How does a protein grip a surface that is part greasy side chain and part polar backbone? Burying the first is favorable, but burying the second is costly unless its hydrogen bonds are satisfied. That is the problem posed by a patch of strands and loops on a DUF2922 domain-containing protein from Bacilli. Our binder is a nanobody, numbered sequentially rather than by an antibody scheme. Every structure and binding change here is a computer prediction, not a measurement.

Target: MKEVLQLSFLTSASKAVHLQIQNPKQPVDPVAVNAAMDAIVGSDIFLFPTGRIIKKVAAKVNTSDTSILTLP

Starting nanobody: QVQLVESGGGLVQAGGSLRLSCAASGRTSSIHSMGWFRQAPGKEREFVAAITLSMNIIYYADSVKGRFTISRDNAKNTVYLQMNSLKPEDTAVYYCAADTRRRAYFLDEEFDYWGQGTQVTVSS

Structure prediction before any mutation:
């Protein structure tokens, strides 16, 4: 099972940006995610072509499973 | 004093896959993020994907999202770009880049170390 945590933000040019964390620590804790997103908004460490992060928008966890079938 | 060496480029049919590698050497403890850029003939160099090494945060350009996957070897200063569902418009020289300035700026002027580039050609 693969999990990807996607964090979505709004930039100062009012454009969405999406950051991904592959295989996040399990279990994904919404309180910890929210605090991390607030820290990202409050910091000045990310810069995109559309500007700085000014607002958090959403967090999603995407999961997928792959099973390999052994053939006789 | 960081050296970056790309590998894995080549010629592939549309719909195919390639995996690029970038090995960093030298003062690798100063690297805060690594990423991939590409430049097609007659076009400006464009951002493809980057990963912050301390936070393991990944960002993709919209044009490659869902088709390309950036990853790193946990024990090494090596990043990979798995390129799936390749299209002729992905044809470019792909450059590995490293940022040692403590910011996750996904702009090419903020990356201070660059590899020599590896050619990827996608034929229809």
């Amino acid at each position: 099972m693969k999990e990807v945590l996607q964090l979505s933000f709004l930039t100062s040019a009012s454009k969405a940006v999406h950051l991904q964390i592959q295989n996040p620590k399990q279990p994904v804790d919404p309180v910890a995610v929210n605090a991390a997103m607030d820290a990202i908004v409050g910091s000045d460490i990310f810069l995109f072509p559309t500007g700085r992060i000014i607002k958090k928008v959403a967090a999603k966890v995407n999961t997928s499973d792959t099973s390999i079938l052994t053939l006789p | 004093q960081v050296q970056l060496v790309e590998s894995g480029g080549g010629l592939v049919q549309a719909g195919g896959s390639l995996r690029l590698s970038c090995a960093a050497s030298g003062r690798t403890s100063s690297i805060h993020s690594m990423g991939w850029f590409r430049q097609a003939p007659g076009k400006e160099r464009e951002f493809v994907a980057a990963i912050t090494l301390s936070m393991n945060i990944i960002y993709y350009a919209d044009s490659v999202k869902g088709r390309f996957t950036i990853s790193r070897d946990n024990a090494k200063n090596t990043v990979y770009l798995q390129m799936n569902s390749l299209k002729p418009e992905d044809t470019a020289v792909y450059y590995c880049a490293a940022d040692t300035r403590r910011r996750a700026y996904f702009l090419d002027e903020e990356f201070d170390y660059w590899g020599q580039g590896t050619q990827v050609t996608v034929s229809s």

Each round makes swaps in the incumbent, the best design so far. At the outset, the nanobody cannot be placed reliably on the target.

What happens with p.Tyr59Arg in CDR2 and p.Tyr105Trp in CDR3? The pair underperforms in silico. One ring gives way to a positive charge and another grows, but neither design docks convincingly, so contacts cannot explain the loss.

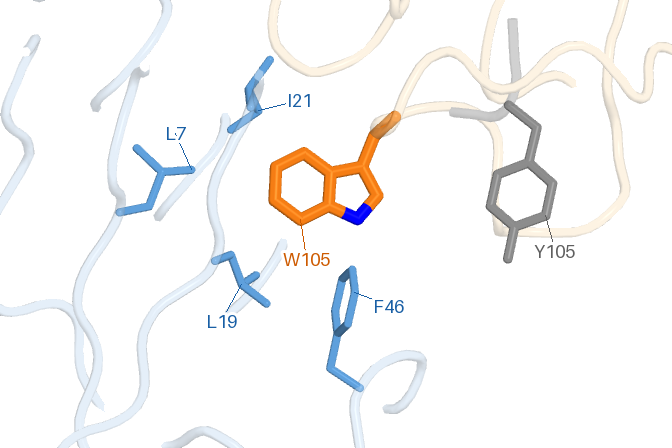
p.Tyr105Trp near target Leu7, Leu19, Ile21 and Phe46, with the old binder laid onto the new pose (old side chain gray, new orange, target blue). Dashes in these pictures mark polar contacts in a single prediction; the description keeps to bonds found in a majority of the models.

How do p.Met55Leu in CDR2 and p.Arg103Tyr in CDR3 fare? They underperform the incumbent in silico. Placement remains uncertain, and the branched side chain and the lost charge cannot be judged separately.

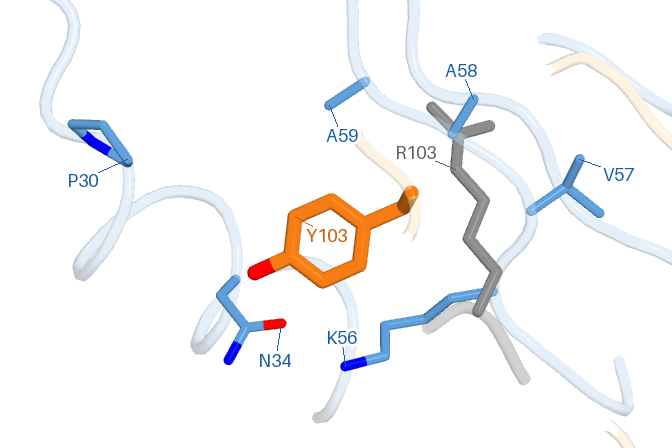
p.Arg103Tyr near target Pro30, Asn34 and Lys56 to Ala59, with the old binder laid onto the new pose.

What about p.Leu107Met in CDR3? In silico, it roughly ties. The swap exchanges similarly sized hydrophobic side chains and leaves the binding mode unresolved.

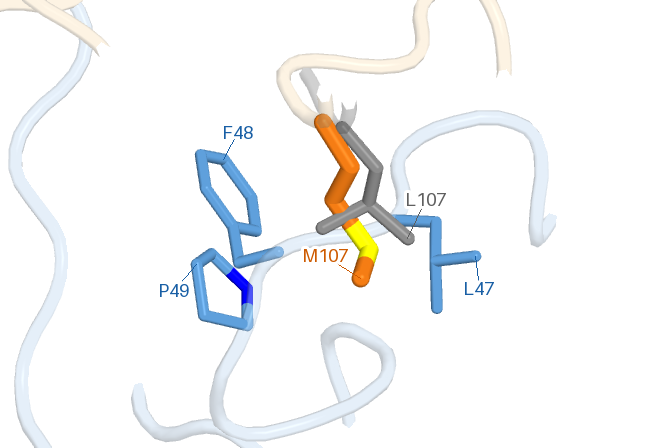
p.Leu107Met beside target Leu47, Phe48 and Pro49.

What does p.Asn56Thr do in CDR2? It underperforms in silico. Threonine branches close to the backbone and may constrain the loop, though no trustworthy pose supports that guess.

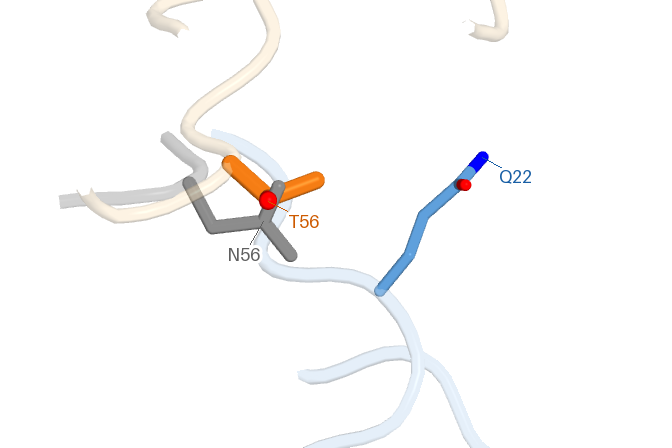
p.Asn56Thr beside target Gln22.

And p.Thr52Val, also in CDR2? This swap outperforms in silico and enters the incumbent. A credible pose now emerges, yet Val52 makes no lasting contact with the target. Replacing a hydroxyl with a methyl preserves shape, so the benefit may come from packing within the nanobody.

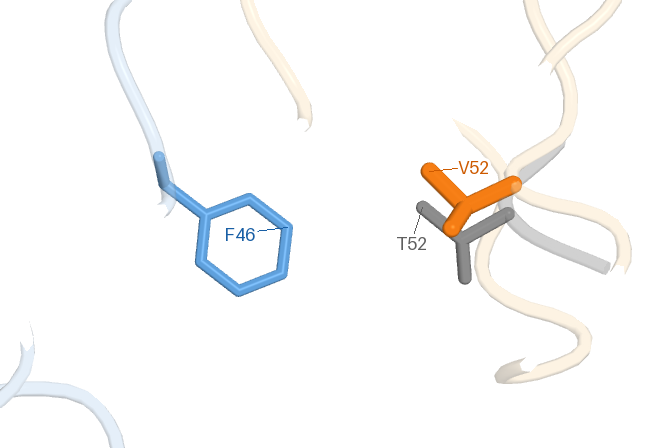
p.Thr52Val with target Phe46.

What follows from p.Tyr59Leu with p.Phe106Trp in CDR3? The design underperforms badly in silico. In the incumbent, Tyr59 rests against target Val17, Leu19 and Phe48. Binder Phe106 meets target Phe46 and Phe48 while hydrogen-bonding, backbone to backbone, with target Leu47. Removing one ring and enlarging the other leaves no dependable pose, and either could be responsible.

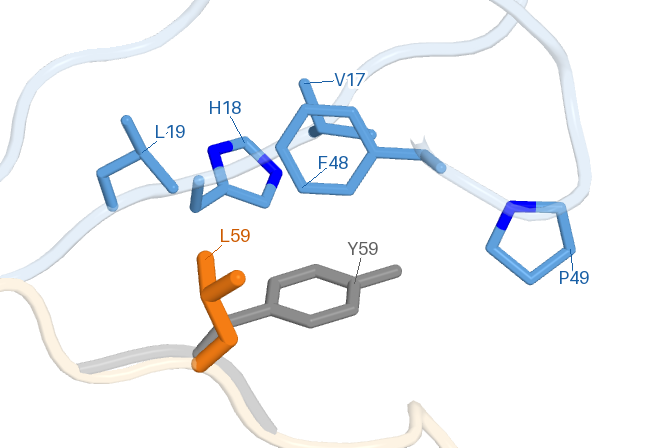
p.Tyr59Leu near target Val17, Leu19 and Phe48, with the variant laid onto the earlier pose.

How does p.Asn56Asp combine with p.Leu107Arg? Together they underperform in silico. Binder Asp56 only grazes target Gln20, Ile21 and Gln22, as asparagine did. Binder Leu107 lay against target Leu47 and Pro49, whereas arginine keeps only Leu47. A charge may suit that nonpolar spot poorly, though the aspartate could also contribute.

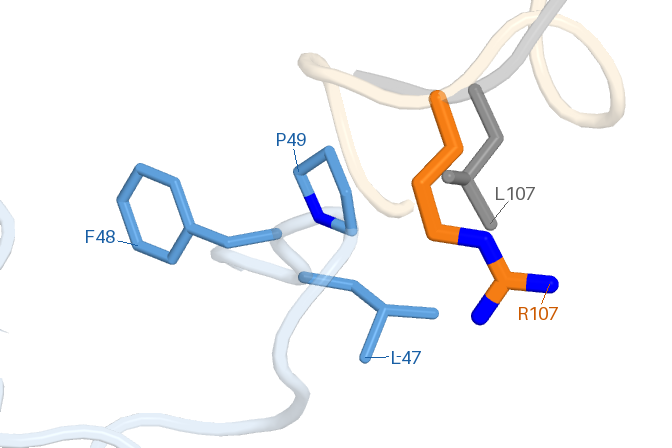
p.Leu107Arg beside target Leu47, Phe48 and Pro49.

What comes of p.Phe106Tyr plus p.Leu107Met? In silico, they underperform by a wide margin. The contacts these positions made along target Phe46 to Pro49 give way to an uncertain placement. Methionine alone was neutral, albeit before a pose emerged, so suspicion falls on pushing tyrosine's hydroxyl toward the target's phenylalanines.

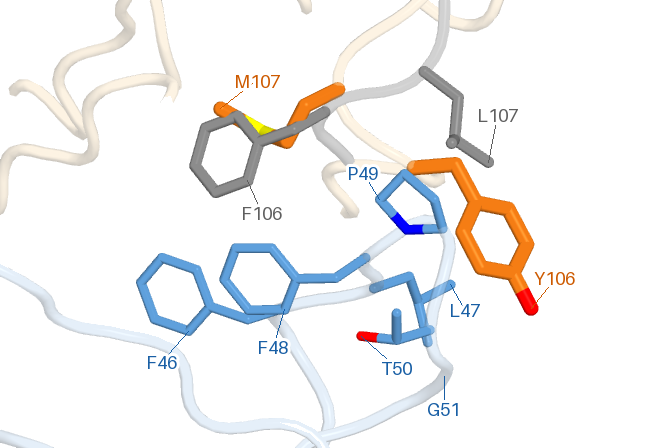
p.Phe106Tyr and p.Leu107Met beside target Phe46 to Gly51.

What if p.Met55Leu accompanies p.Glu110Tyr in CDR3? The pair strongly outperforms in silico, and both swaps are kept. Binder Leu55 gives up methionine's contacts with target Ile45 and Phe46. Binder Tyr110 settles against target Leu47, where glutamate had no steady partner. New hydrogen bonds also join binder Lys65 to target Gln6, and binder Tyr105 to the backbone of target Asp44. Covering leucine with a ring is a plausible gain, but neither swap is tested alone.

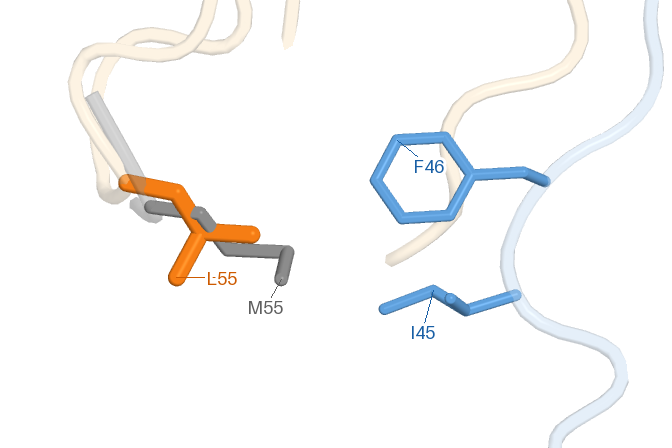
p.Met55Leu with target Ile45 and Phe46.

How does p.Tyr105Ser fare in CDR3? It underperforms heavily in silico. Binder Tyr105 spread across target Ile45, Phe46 and Leu47 and hydrogen-bonded to the Asp44 backbone. Serine merely brushes Leu47. It retains a hydroxyl, but apparently lacks the reach and surface this position needs.

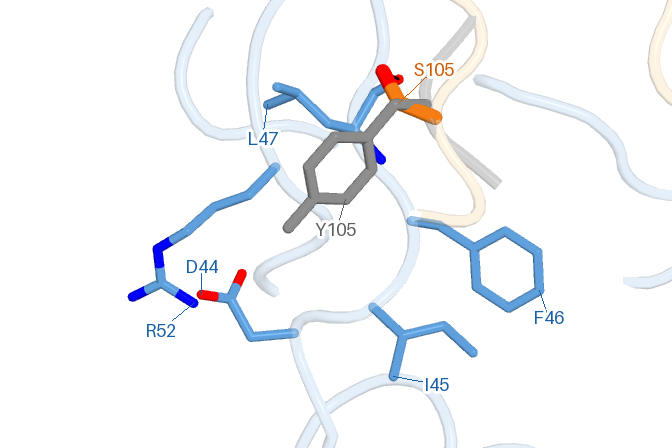
p.Tyr105Ser beside target Asp44 to Leu47 and Arg52.

What do p.Arg103Val and p.Phe106Val bring? They greatly underperform in silico, and the pose becomes unreliable. Binder Arg103 only skimmed target Ile45, while binder Phe106 engaged target Phe46 and Phe48. Losing the ring seems the likelier cause, though arginine may have a structural role.

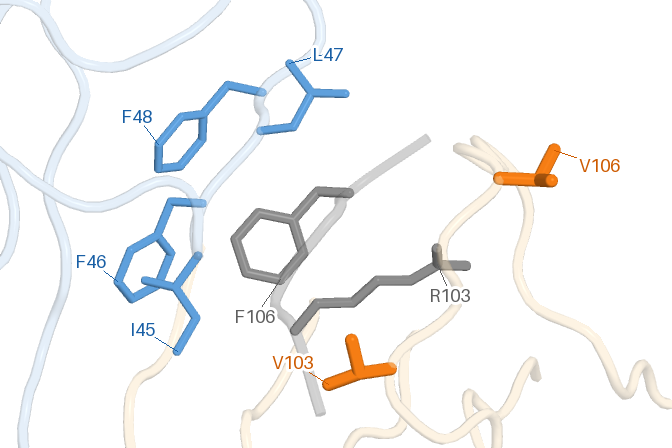
p.Phe106Val and p.Arg103Val near target Ile45 to Phe48, with the variant laid onto the earlier pose.

What about p.Leu53Phe in CDR2 with p.Leu107Met? The result is a near draw in silico, so the incumbent stays. Binder position 53 has no steady target partner either way. Met107 adds target Phe48 to Leu47 and Pro49, but binder Phe106 loses target Phe46. The gain and loss may cancel.

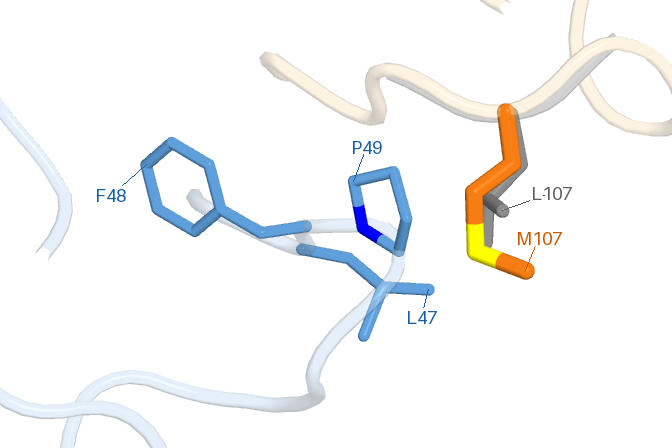
p.Leu107Met beside target Leu47, Phe48 and Pro49.

What happens when p.Asn56Leu joins p.Tyr105Ser? The variant underperforms severely in silico and no longer docks convincingly. Leucine's side chain cannot hydrogen-bond to the backbone of target Gln22, as binder Asn56 does in the incumbent. Serine was already very costly alone, however, so leucine's share is unclear.

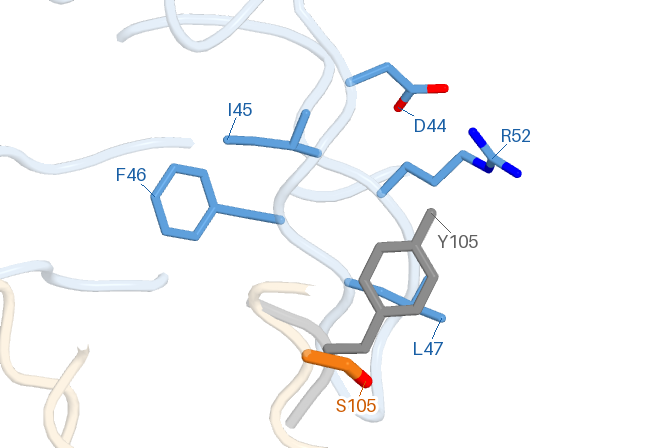
p.Tyr105Ser beside target Asp44 to Leu47 and Arg52.

How do the CDR3 neighbors p.Arg103Asn and p.Ala104Gln fare? In silico, they underperform sharply, leaving no credible pose. Binder Arg103 had little contact, but Ala104 nestled against target Phe46 and formed backbone hydrogen bonds with target Ile45 and Leu47. Glutamine may crowd that close approach, although the swaps are not separated.

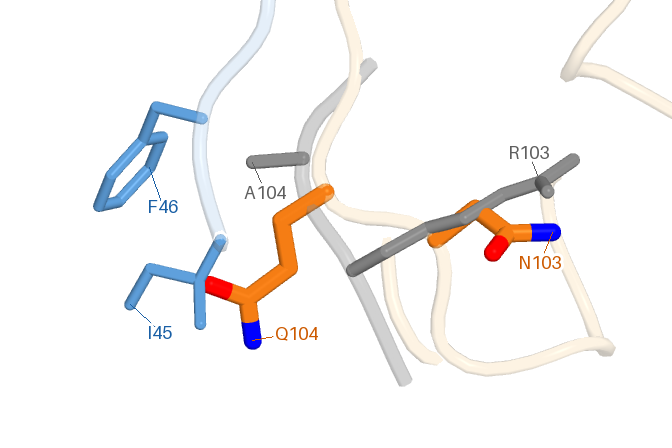
p.Ala104Gln and p.Arg103Asn beside target Ile45 and Phe46.

What follows from p.Leu107Trp with p.Tyr110Trp? This design underperforms by far in silico. Both original side chains leaned on target Leu47, with binder Leu107 also reaching target Pro49. Now the placement is doubtful, perhaps because two bulky indoles cannot share that space.

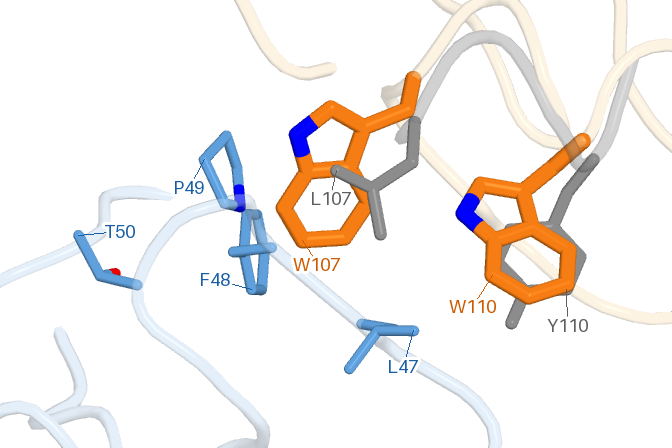
p.Leu107Trp and p.Tyr110Trp beside target Leu47 to Thr50.

And p.Tyr59Phe with p.Leu107Arg? The combination underperforms steeply in silico, with no reliable pose. Phenylalanine keeps the ring that met target Val17, Leu19 and Phe48 but drops its hydroxyl, while arginine brings charge to the spot by target Leu47 and Pro49. Arginine here has now featured in two losses, always with a companion, so the hydroxyl's value remains open.

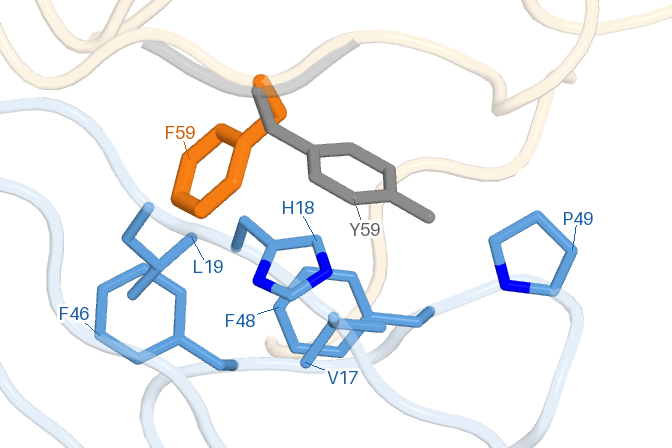
p.Tyr59Phe near target Val17, Leu19 and Phe48, with the variant laid onto the earlier pose.

What does p.Ala104Lys do alone? It underperforms drastically in silico. Lysine gains a salt bridge to target Asp44 and touches target Ile45 and Leu47, but their backbone hydrogen bonds pass from binder position 104 to Tyr105. That tyrosine loses its bond to Asp44 and its packing against Leu47. Binder Lys65 releases target Gln6, while binder Leu107 gains target Phe48. The loop appears to slip by one residue, at a cost the salt bridge does not repay.

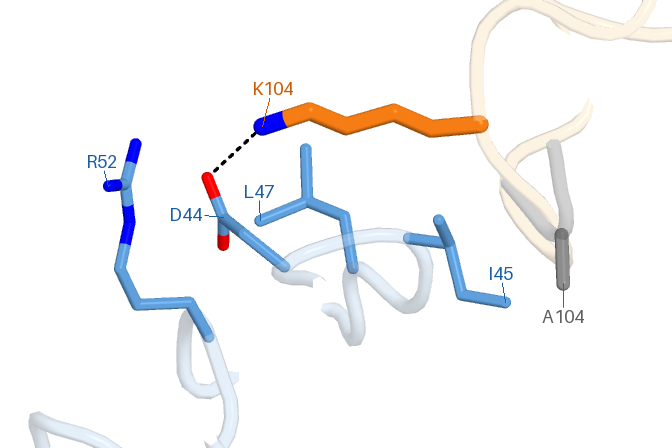
p.Ala104Lys near target Asp44, Ile45, Leu47 and Arg52, with the old binder laid onto the new pose.

How about p.His32Asn in CDR1 with p.Asn56Gly? The pair outperforms in silico and becomes the incumbent. Binder position 32 stays clear of steady target contact. Gly56 surrenders the hydrogen bond to the backbone of target Gln22 and only lightly touches target Gln20 and Ile21. These contacts do not explain the gain. Glycine may permit a more comfortable turn, or Asn32 may help indirectly.

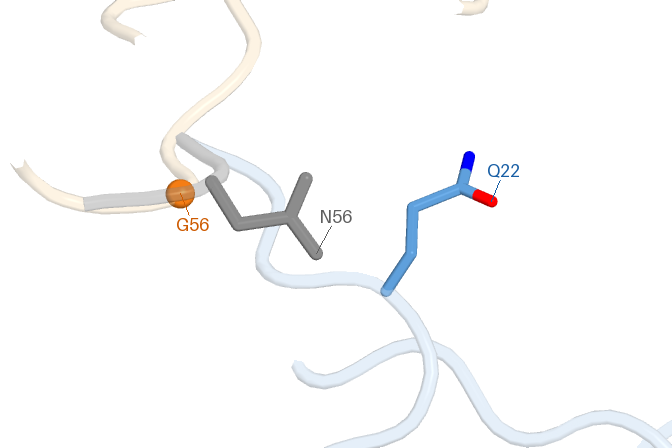
p.Asn56Gly beside target Gln22.

What comes of p.Ala104Pro with p.Phe106Met? They underperform dramatically in silico, and the pose is again uncertain. Proline lacks the amide hydrogen available to binder Ala104 for pairing with the target backbone at Ile45 and Leu47. Methionine removes the ring that lay against target Phe48. Either could undo the fit.

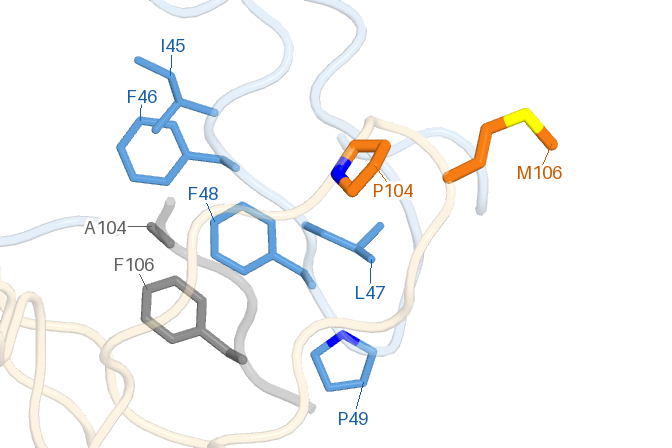
p.Phe106Met and p.Ala104Pro near target Ile45 to Pro49, with the variant laid onto the earlier pose.

The best design overall carries p.His32Asn, p.Thr52Val, p.Met55Leu, p.Asn56Gly and p.Glu110Tyr. It far outperforms the start in silico, and its interface is predicted with confidence.

Its sequence: QVQLVESGGGLVQAGGSLRLSCAASGRTSSINSMGWFRQAPGKEREFVAAIVLSLGIIYYADSVKGRFTISRDNAKNTVYLQMNSLKPEDTAVYYCAADTRRRAYFLDEYFDYWGQGTQVTVSS

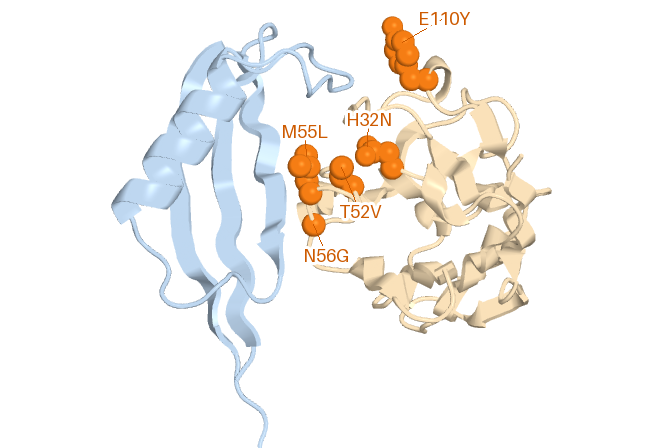
The whole final complex, target pale blue and binder pale orange, with side chains that differ from the start as orange spheres.

What does this target want? The predictions favor backbone pairing surrounded by well-fitted hydrophobic side chains. In CDR3, binder positions 104 and 106 pair with the target loop at Ile45 and Leu47. The favored residues are a small alanine at 104, tyrosine at 105 to cover the loop and reach the backbone of target Asp44, and phenylalanine at 106 against target Phe48. Leucine or methionine suits 107, near target Pro49, and tyrosine at 110 adds cover for target Leu47.

Along the target's strands, binder Ile58 pairs with the backbone of target Gln20 and touches Gln22. Binder Ile57 meets target Leu19 and Phe46, and binder Tyr59 spans target Val17, Leu19 and Phe48. From the framework, Tyr60 rests on target Gln20, while Lys65 bonds to target Gln6 and lies against His18. Of these positions only 59 is varied, and only in pairs that lose. Behind the interface, the predictions favor valine at binder position 52 and, jointly with Asn32, glycine at 56.

They disfavor lysine at binder position 104 and serine at 105. With less certainty, because those swaps come in pairs, they also disfavor glutamine or proline at 104, any tested replacement of Phe106, arginine at 107, and tryptophans at both 107 and 110. A new salt bridge is a poor trade if it shifts the backbone pairing.